Scientist: A lone phenylalanine sits on a strand among the charged and aliphatic residues of this site. The target is the FDX-ACB domain of the phenylalanine--tRNA ligase beta subunit from Xanthomonas euvesicatoria pv. vesicatoria, and the binder is an antibody Fv.

Target sequence: SRFPSVRRDLAFLVPDEVSWAAVSASVRTTVGPLLREVQLFDRYVGQGVEPGFKSLAMGLILQDNSRTLTDRDVDAVVTDVVAVIEREHRARIR

Starting Fv: VH: EVQLVQSGAEVKKPGSSVKVSCKASGGNFSRFDISWVRQAPGQGLEWMGGIILIRGTTNYAQKFQGRVTITADESTSTAYMELSSLRSEDTAVYYCARLGISYLDDGRNSWGQGTLVTVSS VL: NFMLTQPHSVSESPGKTVTISCTRSSGSIDSHYVYWYQQRPGSAPTTVIYRDDERPSGVPDRFSGSIDSSSNSASLTISGLKTEDEADYYCQSTDPSGTIYVFGGGTKLTVL

A model of the two together, with the target as the first chain:
């Protein structure tokens, strides 16, 4: 694309049994063609994380082939992503 | 509430380096975007650079590229800014600031109290 | 990179309304959020507007932000001016990649 991509990062807790594959699938379905890539770049258990949960950090790489995305466009997408992972995977944004 | 407390004032000679600390309390330090902003006497705010702690990546204003290093220690919830090859023009108050955390920015940005660095011969 | 240009100073009487402009030299003002900071003498800055037009908790609703695409500018409007509003005000936005922050030159508000 001729237009720049935009990255947003999210950190969240999910139950241990929730896979990254399940989270990423929900994200890809929700965002659709604006999602260039979703990346898991950190995974943490231990001090500060409730037993039975793990902390994941993901990067959302967003891009439109026809225009430059604005911060508002991107944040609207992030809001939808948060809603779906909270609903489908019991995520808690941290 | 997030609070940022900076190290004390310093007097430095030209050619030396200074390292200013910024200790955070409250909030989740690993999610912070910490910026360093300076203000010379009687002048405006000048962004120097920042660190995105969730990824550990740094970005620097071109003017300071090569002279500034921004780091963080998550075990102590402390960010650092080191400015090298100091000149008299670097005399300023140096602030750390949490300018936002991703889409969850609630406008409760925090600024440290500022650290006066005086560069004199 | 780009610049954010603000008037050097503005003044107005208590109870009146003042508007401080912030004009972006290149790229669209609409593309990236504008933040506004208040700095009283001898103090660190504090945020009065984030994400163009939102107020942090504790900031009075007489502070408002707006975006004007046609002039490629943002504005901070303070109604019902009080003497405590006397301060320097800075706008801030980012470069097209969203990684480099730029502050406006600052505006000294005097309340007469």
């Amino acid at each position: 694309s001729r237009f720049p991509s935009v990255r947003r990062d999210l950190a969240f807790l999910v139950p241990d049994e929730v896979s990254w594959a399940a989270v990423s699938a929900s994200v890809r379905t929700t965002v659709g063609p604006l999602l260039r890539e979703v990346q898991l770049f950190d995974r943490y258990v231990g001090q500060g994380v409730e037993p039975g949960f793990k902390s994941l950090a993901m990067g959302l790489i967003l891009q439109d082939n026809s225009r430059t995305l604005t911060d508002r466009d991107v944040d609207a997408v992030v809001t939808d992503v948060v809603a779906v992972i909270e609903r489908e995977h019991r995520a808690r944004i941290r | 509430e997030v609070q940022l407390v900076q190290s004390g004032a310093e007097v430095k000679k030209p050619g030396s380096s200074v390292k200013v600390s910024c200790k955070a309390s409250g909030g989740n330090f690993s999610r912070f975007d910490i910026s360093w902003v300076r203000q010379a006497p009687g002048q405006g705010l000048e962004w120097m650079g920042g660190i995105i702690l969730i990824r550990g990546t740094t970005n620097y204003a071109q003017k300071f590229q090569g002279r500034v290093t921004i780091t963080a220690d998550e075990s102590t919830s402390t960010a650092y800014m080191e400015l090298s090859s100091l000149r008299s023009e670097d005399t300023a108050v140096y602030y750390c600031a949490r300018l936002g955390i991703s889409y969850l920015d609630d406008g409760r940005n925090s600024w440290g109290q500022g650290t006066l660095v005086t560069v004199s011969s | 990179n780009f610049m954010l240009t603000q008037p050097h100073s503005v003044s107005e009487s208590p109870g009146k309304t003042v508007t401080i402009s912030c004009t972006r030299s290149s790229g669209s003002i609409d593309s990236h959020y504008v933040y506004w900071y208040q700095q009283r003498p001898g103090s660190a800055p504090t945020t009065v507007i984030y994400r163009d037009d939102e107020r942090p908790s504790g900031v009075p609703d007489r502070f408002s932000g707006s975006i004007d695409s046609s002039s490629n500018s943002a504005s901070l409007t303070i109604s019902g001016l009080k003497t405590e509003d006397e301060a320097d005000y800075y706008c801030q936005s980012t470069d097209p990649s969203g990684t480099i922050y730029v502050f406006g030159g600052g505006t000294k508000l005097t309340v007469l």

How should I read the mutations?

Colleague: All structures and outcomes here are computed, and none is confirmed by experiment. H: and L: mark the antibody's heavy and light chains, numbered sequentially along each, and unprefixed residues belong to the target. Each variant is compared with the parent sequence, the best design so far.

Scientist: What does H:Arg31→Gln + L:Ser31→Tyr do?

Colleague: It is predicted to stabilize the complex, and it becomes the parent sequence. In CDR-H1, glutamine keeps arginine's packing against Ala11 and Arg94 and its hydrogen bond to the Arg94 backbone, without placing a positive charge beside Arg94. In CDR-L1, tyrosine keeps the backbone hydrogen bond to Asp71 and adds packing on the loop residues Thr68 and Thr70. Less repulsion, more buried surface or both could be responsible.

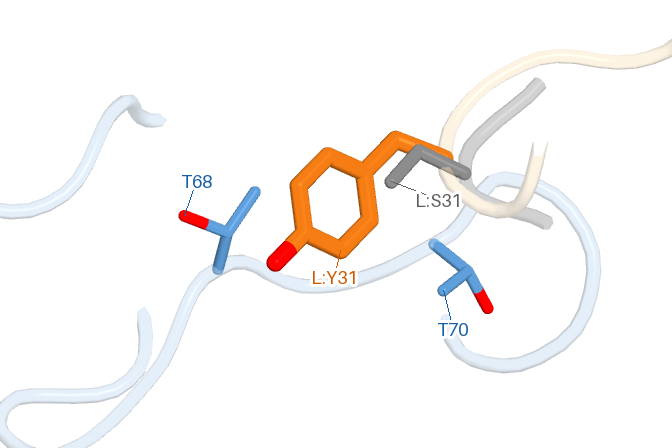
L:Ser31→Tyr near Thr68 and Thr70, with the old side chain gray, the new one orange and target residues blue. Here and below, any dashes link polar atoms that lie close in one sampled model; the text counts only contacts that most of the models share.

Scientist: How about H:Tyr103→Leu + L:Tyr33→Phe?

Colleague: The modelled interface deteriorates, so the parent sequence stays. H:Tyr103 in CDR-H3 lies across the helix residues Val78, Thr79 and Val82, whereas leucine reaches only Val78. In CDR-L1, phenylalanine keeps the packing on Asp71, Arg72 and Asp75 and the backbone hydrogen bond to Asp71, but lacks the hydroxyl that bonds to Asp75. Either loss could matter.

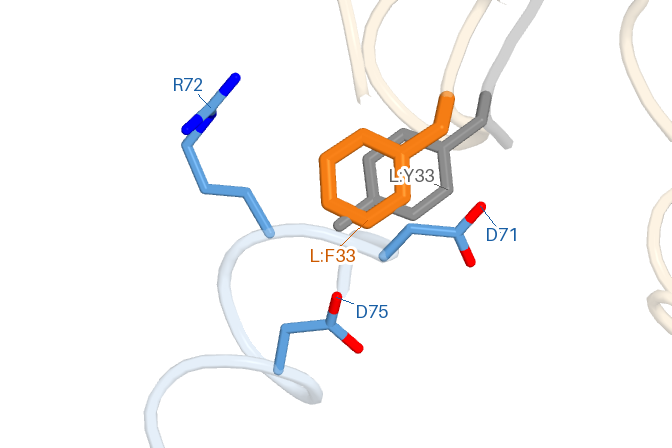
L:Tyr33→Phe beside Asp71, Arg72 and Asp75.

Scientist: And H:Gln31→Ile + H:Leu104→Thr?

Colleague: This variant is predicted to bind far more weakly. Isoleucine cannot make glutamine's hydrogen bond and only grazes Ala11 and Arg94. In CDR-H3, the smaller, polar threonine gives up leucine's packing on Ile93. Elsewhere, L:His32 stops packing on Asp71. The cost cannot be assigned to either mutation alone.

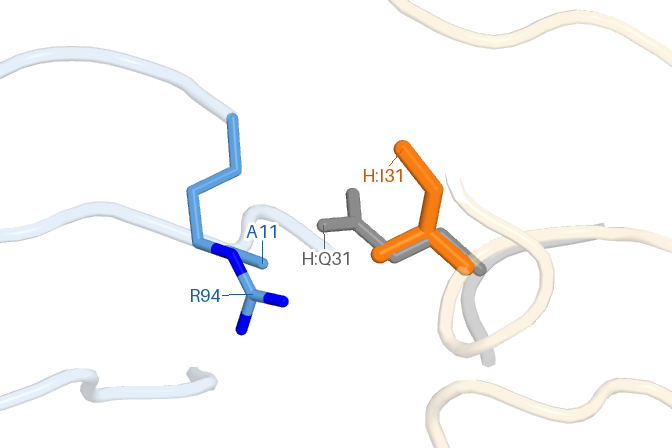
H:Gln31→Ile beside Ala11 and Arg94.

Scientist: What happens with L:Tyr33→Lys?

Colleague: By the model, it is much less likely to bind. Lysine might seem suited to Asp71 and Asp75, but no reliable bound arrangement emerges. A flexible, charged chain presumably cannot replace a ring that lies against both aspartates and Arg72.

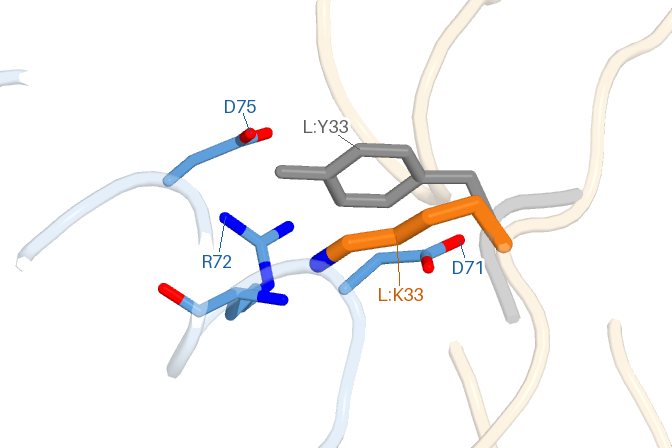
L:Tyr33→Lys overlaid on the parent pose, with Asp71, Arg72 and Asp75.

Scientist: What about H:Leu104→Ile?

Colleague: It is predicted to impair binding. Isoleucine merely brushes Leu10 and Ile93, and H:Ile54 loses its contact with Ala57. New hydrogen bonds, from H:Asn28 to the Arg94 backbone and H:Gln31 to the Ala11 backbone, apparently do not compensate. Both side chains are hydrophobic, so leucine's shape probably fits better against Ile93.

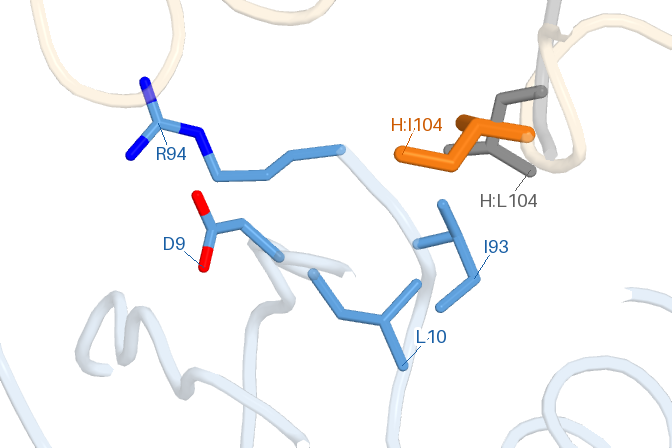
H:Leu104→Ile with Asp9, Leu10, Ile93 and Arg94.

Scientist: How does L:Tyr31→Met + L:Tyr33→His fare?

Colleague: The pair is predicted to destabilize the complex. Methionine preserves the contacts of L:Tyr31. Histidine keeps the hydrogen bonds of L:Tyr33, but its smaller ring no longer packs on Arg72 or Asp75. H:Leu104 gains contact with Val78 and Val82, while H:Gln31 and L:Arg51 lose their hydrogen bonds to Arg94 and Arg72, respectively, and H:Arg55 stops packing on Asp9. Reduced ring coverage is a plausible cause, though it is not isolated.

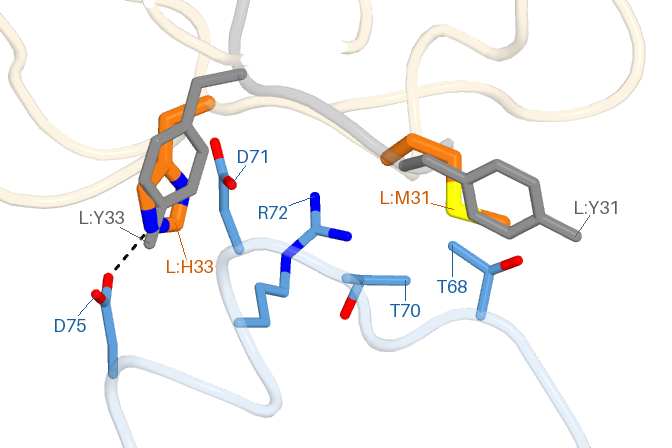
L:Tyr31→Met + L:Tyr33→His with Thr68, Thr70, Asp71, Arg72 and Asp75.

Scientist: What is the effect of H:Ile54→Arg?

Colleague: The Fv is predicted to bind more weakly. This CDR-H2 isoleucine covers Asp9, Ala11, Ala57 and that lone phenylalanine, Phe41. Arginine gains a salt bridge to Asp9 but abandons the nonpolar residues. H:Gln31 also loses its Ala11 packing and Arg94 hydrogen bond, and H:Arg55 its Asp9 packing. Covering this strand surface seems worth more than an added charge pair.

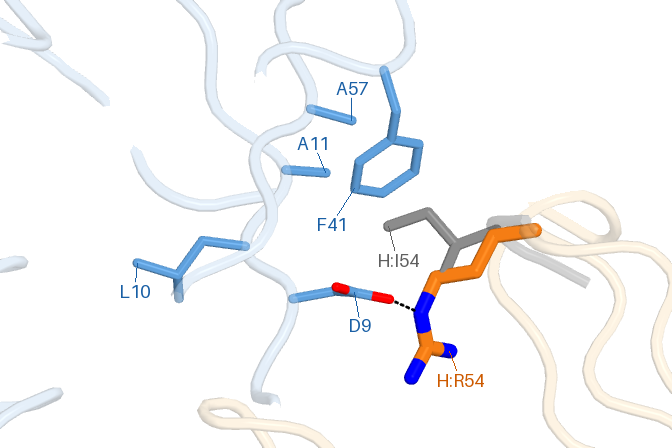
H:Ile54→Arg with Asp9, Leu10, Ala11, Phe41 and Ala57.

Scientist: And L:Tyr33→Glu?

Colleague: It is predicted to impair binding severely. The model cannot place the Fv with confidence, so the new contacts are unknown. Glutamate removes the ring and would bring negative charge toward Asp71 and Asp75, both likely liabilities.

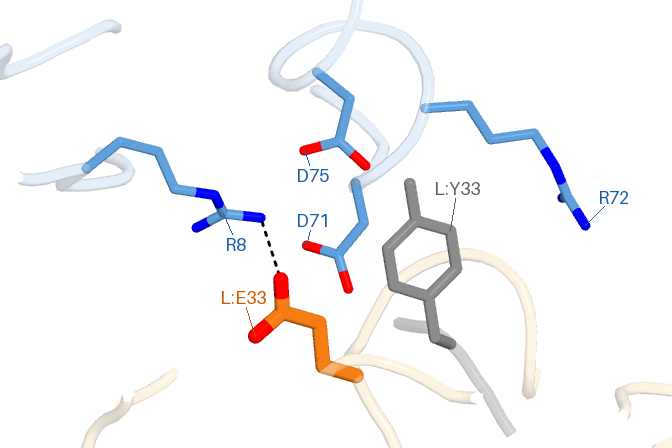
L:Tyr33→Glu with Arg8, Asp71, Arg72 and Asp75.

Scientist: What does L:Tyr33→Arg give?

Colleague: A variant far less likely to bind, by the model, again without a dependable pose. Since both charge signs fare badly here, tyrosine's neutral ring and hydroxyl probably matter more than matching the nearby aspartates with charge.

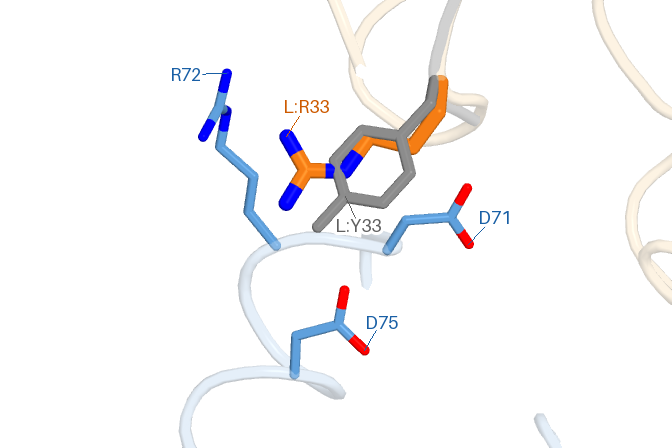
L:Tyr33→Arg overlaid on the parent pose, with Asp71, Arg72 and Asp75.

Scientist: How about H:Arg55→Asp + L:Arg51→Trp?

Colleague: Together they are predicted to destabilize the complex greatly, leaving its geometry uncertain. In the parent sequence, H:Arg55 in CDR-H2 rests against Arg7, Asp9 and Phe41 and forms a salt bridge with Asp9. Aspartate could relieve repulsion from Arg7 but would repel Asp9 instead. In CDR-L2, a bulky tryptophan might disturb the backbone hydrogen bond that L:Arg51 makes to Arg72. Either mutation could be at fault.

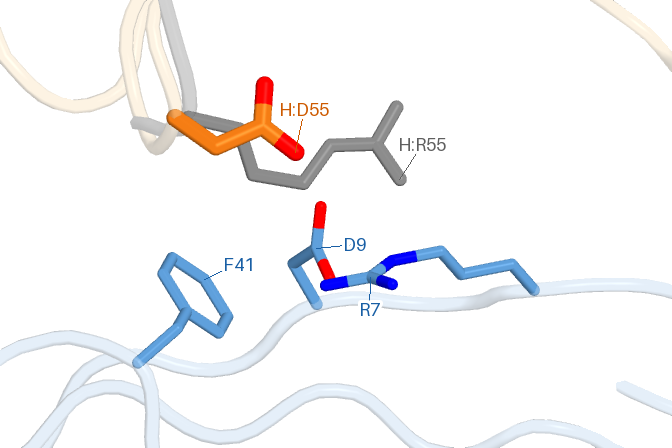
H:Arg55→Asp overlaid on the parent pose, with Arg7, Asp9 and Phe41.

Scientist: What happens with L:His32→Lys?

Colleague: The Fv is predicted to bind more tightly, and this variant becomes the parent sequence. The CDR-L1 histidine packs against Asp71 and hydrogen-bonds to it. Lysine keeps the packing and makes a salt bridge. Its dependable positive charge probably suits the carboxylate better than a mostly neutral histidine does.

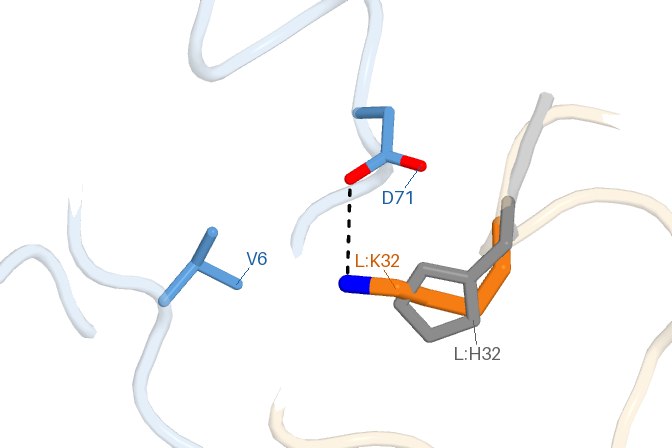
L:His32→Lys with Val6 and Asp71.

Scientist: And L:Arg51→Gln + L:Asp52→Gly?

Colleague: The modelled interface deteriorates sharply, with no trustworthy arrangement to inspect. Glycine removes the carboxylate that pairs L:Asp52 with Arg72, and it may loosen the neighboring backbone that also bonds to Arg72. That is a reasonable explanation, but the glutamine could contribute too.

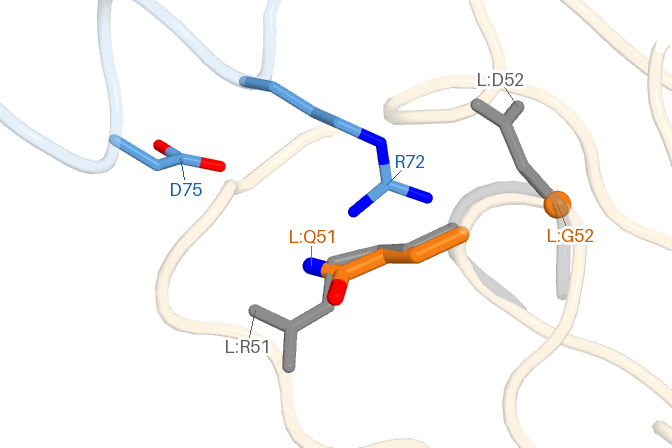
L:Arg51→Gln + L:Asp52→Gly overlaid on the parent pose, with Arg72 and Asp75.

Scientist: What about H:Gln31→Val + H:Ile101→Glu?

Colleague: The pair is predicted to improve binding, and both mutations enter the parent sequence. Valine gives up glutamine's hydrogen bond and packing with Arg94, only skimming it and Ala11. In CDR-H3, isoleucine hardly reaches Arg8 and Asp71, and its replacement sits near the like-charged Asp75. These direct contacts do not explain the gain. It may be indirect, since H:Tyr103 now packs on Ile93 and H:Leu104 on Arg94.

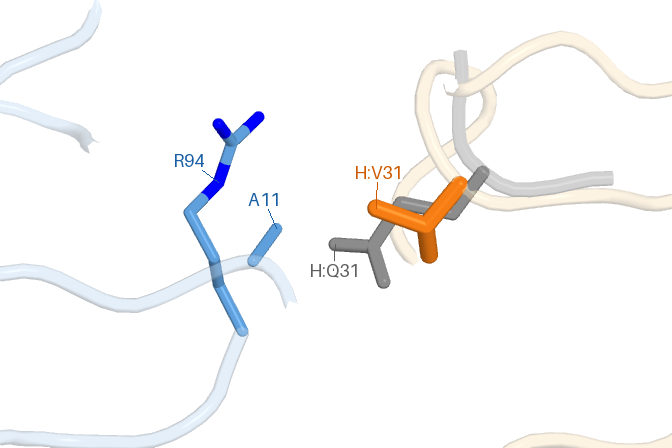
H:Gln31→Val beside Ala11 and Arg94.

Scientist: How does H:Ile54→Tyr + L:Tyr33→Lys fare?

Colleague: It is much less likely to bind, by the model, which settles on no clear pose. Tyrosine might crowd the patch around Phe41. However, the lysine alone was already very damaging in an earlier parent sequence, so this says little about H:Tyr54.

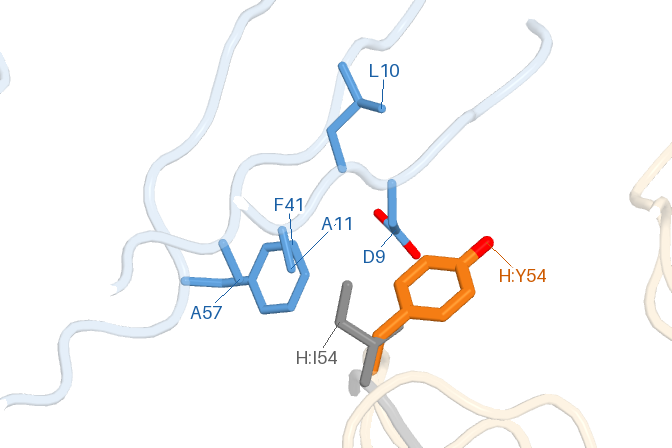
H:Ile54→Tyr overlaid on the parent pose, with Asp9, Leu10, Ala11, Phe41 and Ala57.

Scientist: What does L:Asp30→Asn + L:Tyr33→Trp do?

Colleague: It is predicted to destabilize the complex strongly. Asparagine, like L:Asp30, scarcely meets Thr70. Tryptophan retains the hydrogen bonds but loses packing on Asp75. L:Arg51 trades its backbone bond to Arg72 for a salt bridge with Asp75, and H:Glu101 pairs with Arg8 while approaching the like-charged Asp71. H:Tyr103 also loses Ile93, and H:Leu104 loses Arg94. The larger ring may force this rearrangement, though the asparagine cannot be excluded.

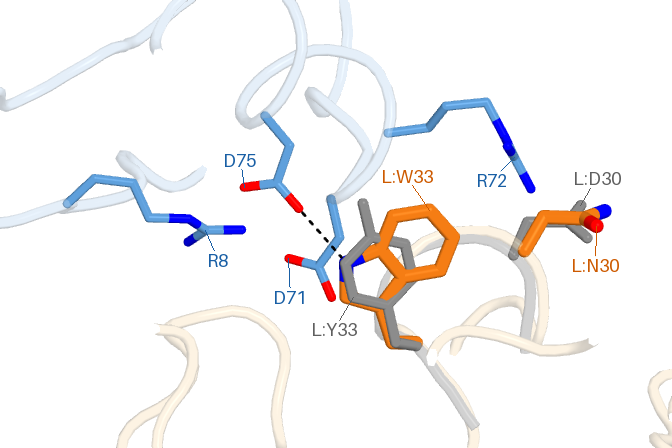
L:Asp30→Asn + L:Tyr33→Trp with Arg8, Asp71, Arg72 and Asp75.

Scientist: Which design is best overall?

Colleague: Relative to the start, it carries H:Arg31→Val + H:Ile101→Glu + L:Ser31→Tyr + L:His32→Lys. It is predicted to bind far more tightly than the starting Fv, with a confidently modelled interface.

Final Fv: VH: EVQLVQSGAEVKKPGSSVKVSCKASGGNFSVFDISWVRQAPGQGLEWMGGIILIRGTTNYAQKFQGRVTITADESTSTAYMELSSLRSEDTAVYYCARLGESYLDDGRNSWGQGTLVTVSS VL: NFMLTQPHSVSESPGKTVTISCTRSSGSIDYKYVYWYQQRPGSAPTTVIYRDDERPSGVPDRFSGSIDSSSNSASLTISGLKTEDEADYYCQSTDPSGTIYVFGGGTKLTVL

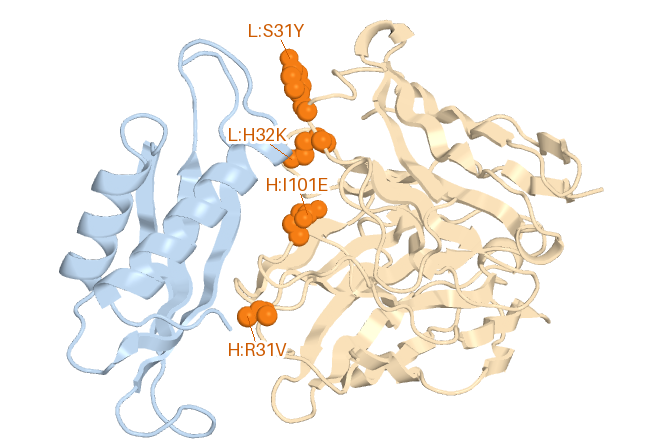
The final complex, with the target pale blue, the binder pale orange and side chains that differ from the start as orange spheres.

Scientist: So what does this target want from a binder?

Colleague: Along the charged helix, the predictions favor L:Tyr33 lying across Asp71, Arg72 and Asp75, a positive L:Lys32 facing Asp71, and probably an acidic L:Asp52 facing Arg72. L:Tyr31 covers the adjoining threonines. On the strands, they favor hydrophobic H:Ile54 over Phe41, with H:Arg55 paired to Asp9. Near the target's C-terminus, aromatic H:Tyr103 packs on Leu10, Val82 and Ile93, and aliphatic H:Leu104 on Ile93 and Arg94. H:Asn28 and H:Ser30 hydrogen-bond to Arg94, beside an uncharged H:Val31.

The predictions disfavor charged replacements for L:Tyr33, arginine in place of H:Ile54 and beta-branching in place of H:Leu104. Other rings in place of L:Tyr33, a smaller side chain for H:Tyr103, and removal of the salt bridges made by H:Arg55 or L:Asp52 also look unfavorable, though that evidence comes only from paired mutations.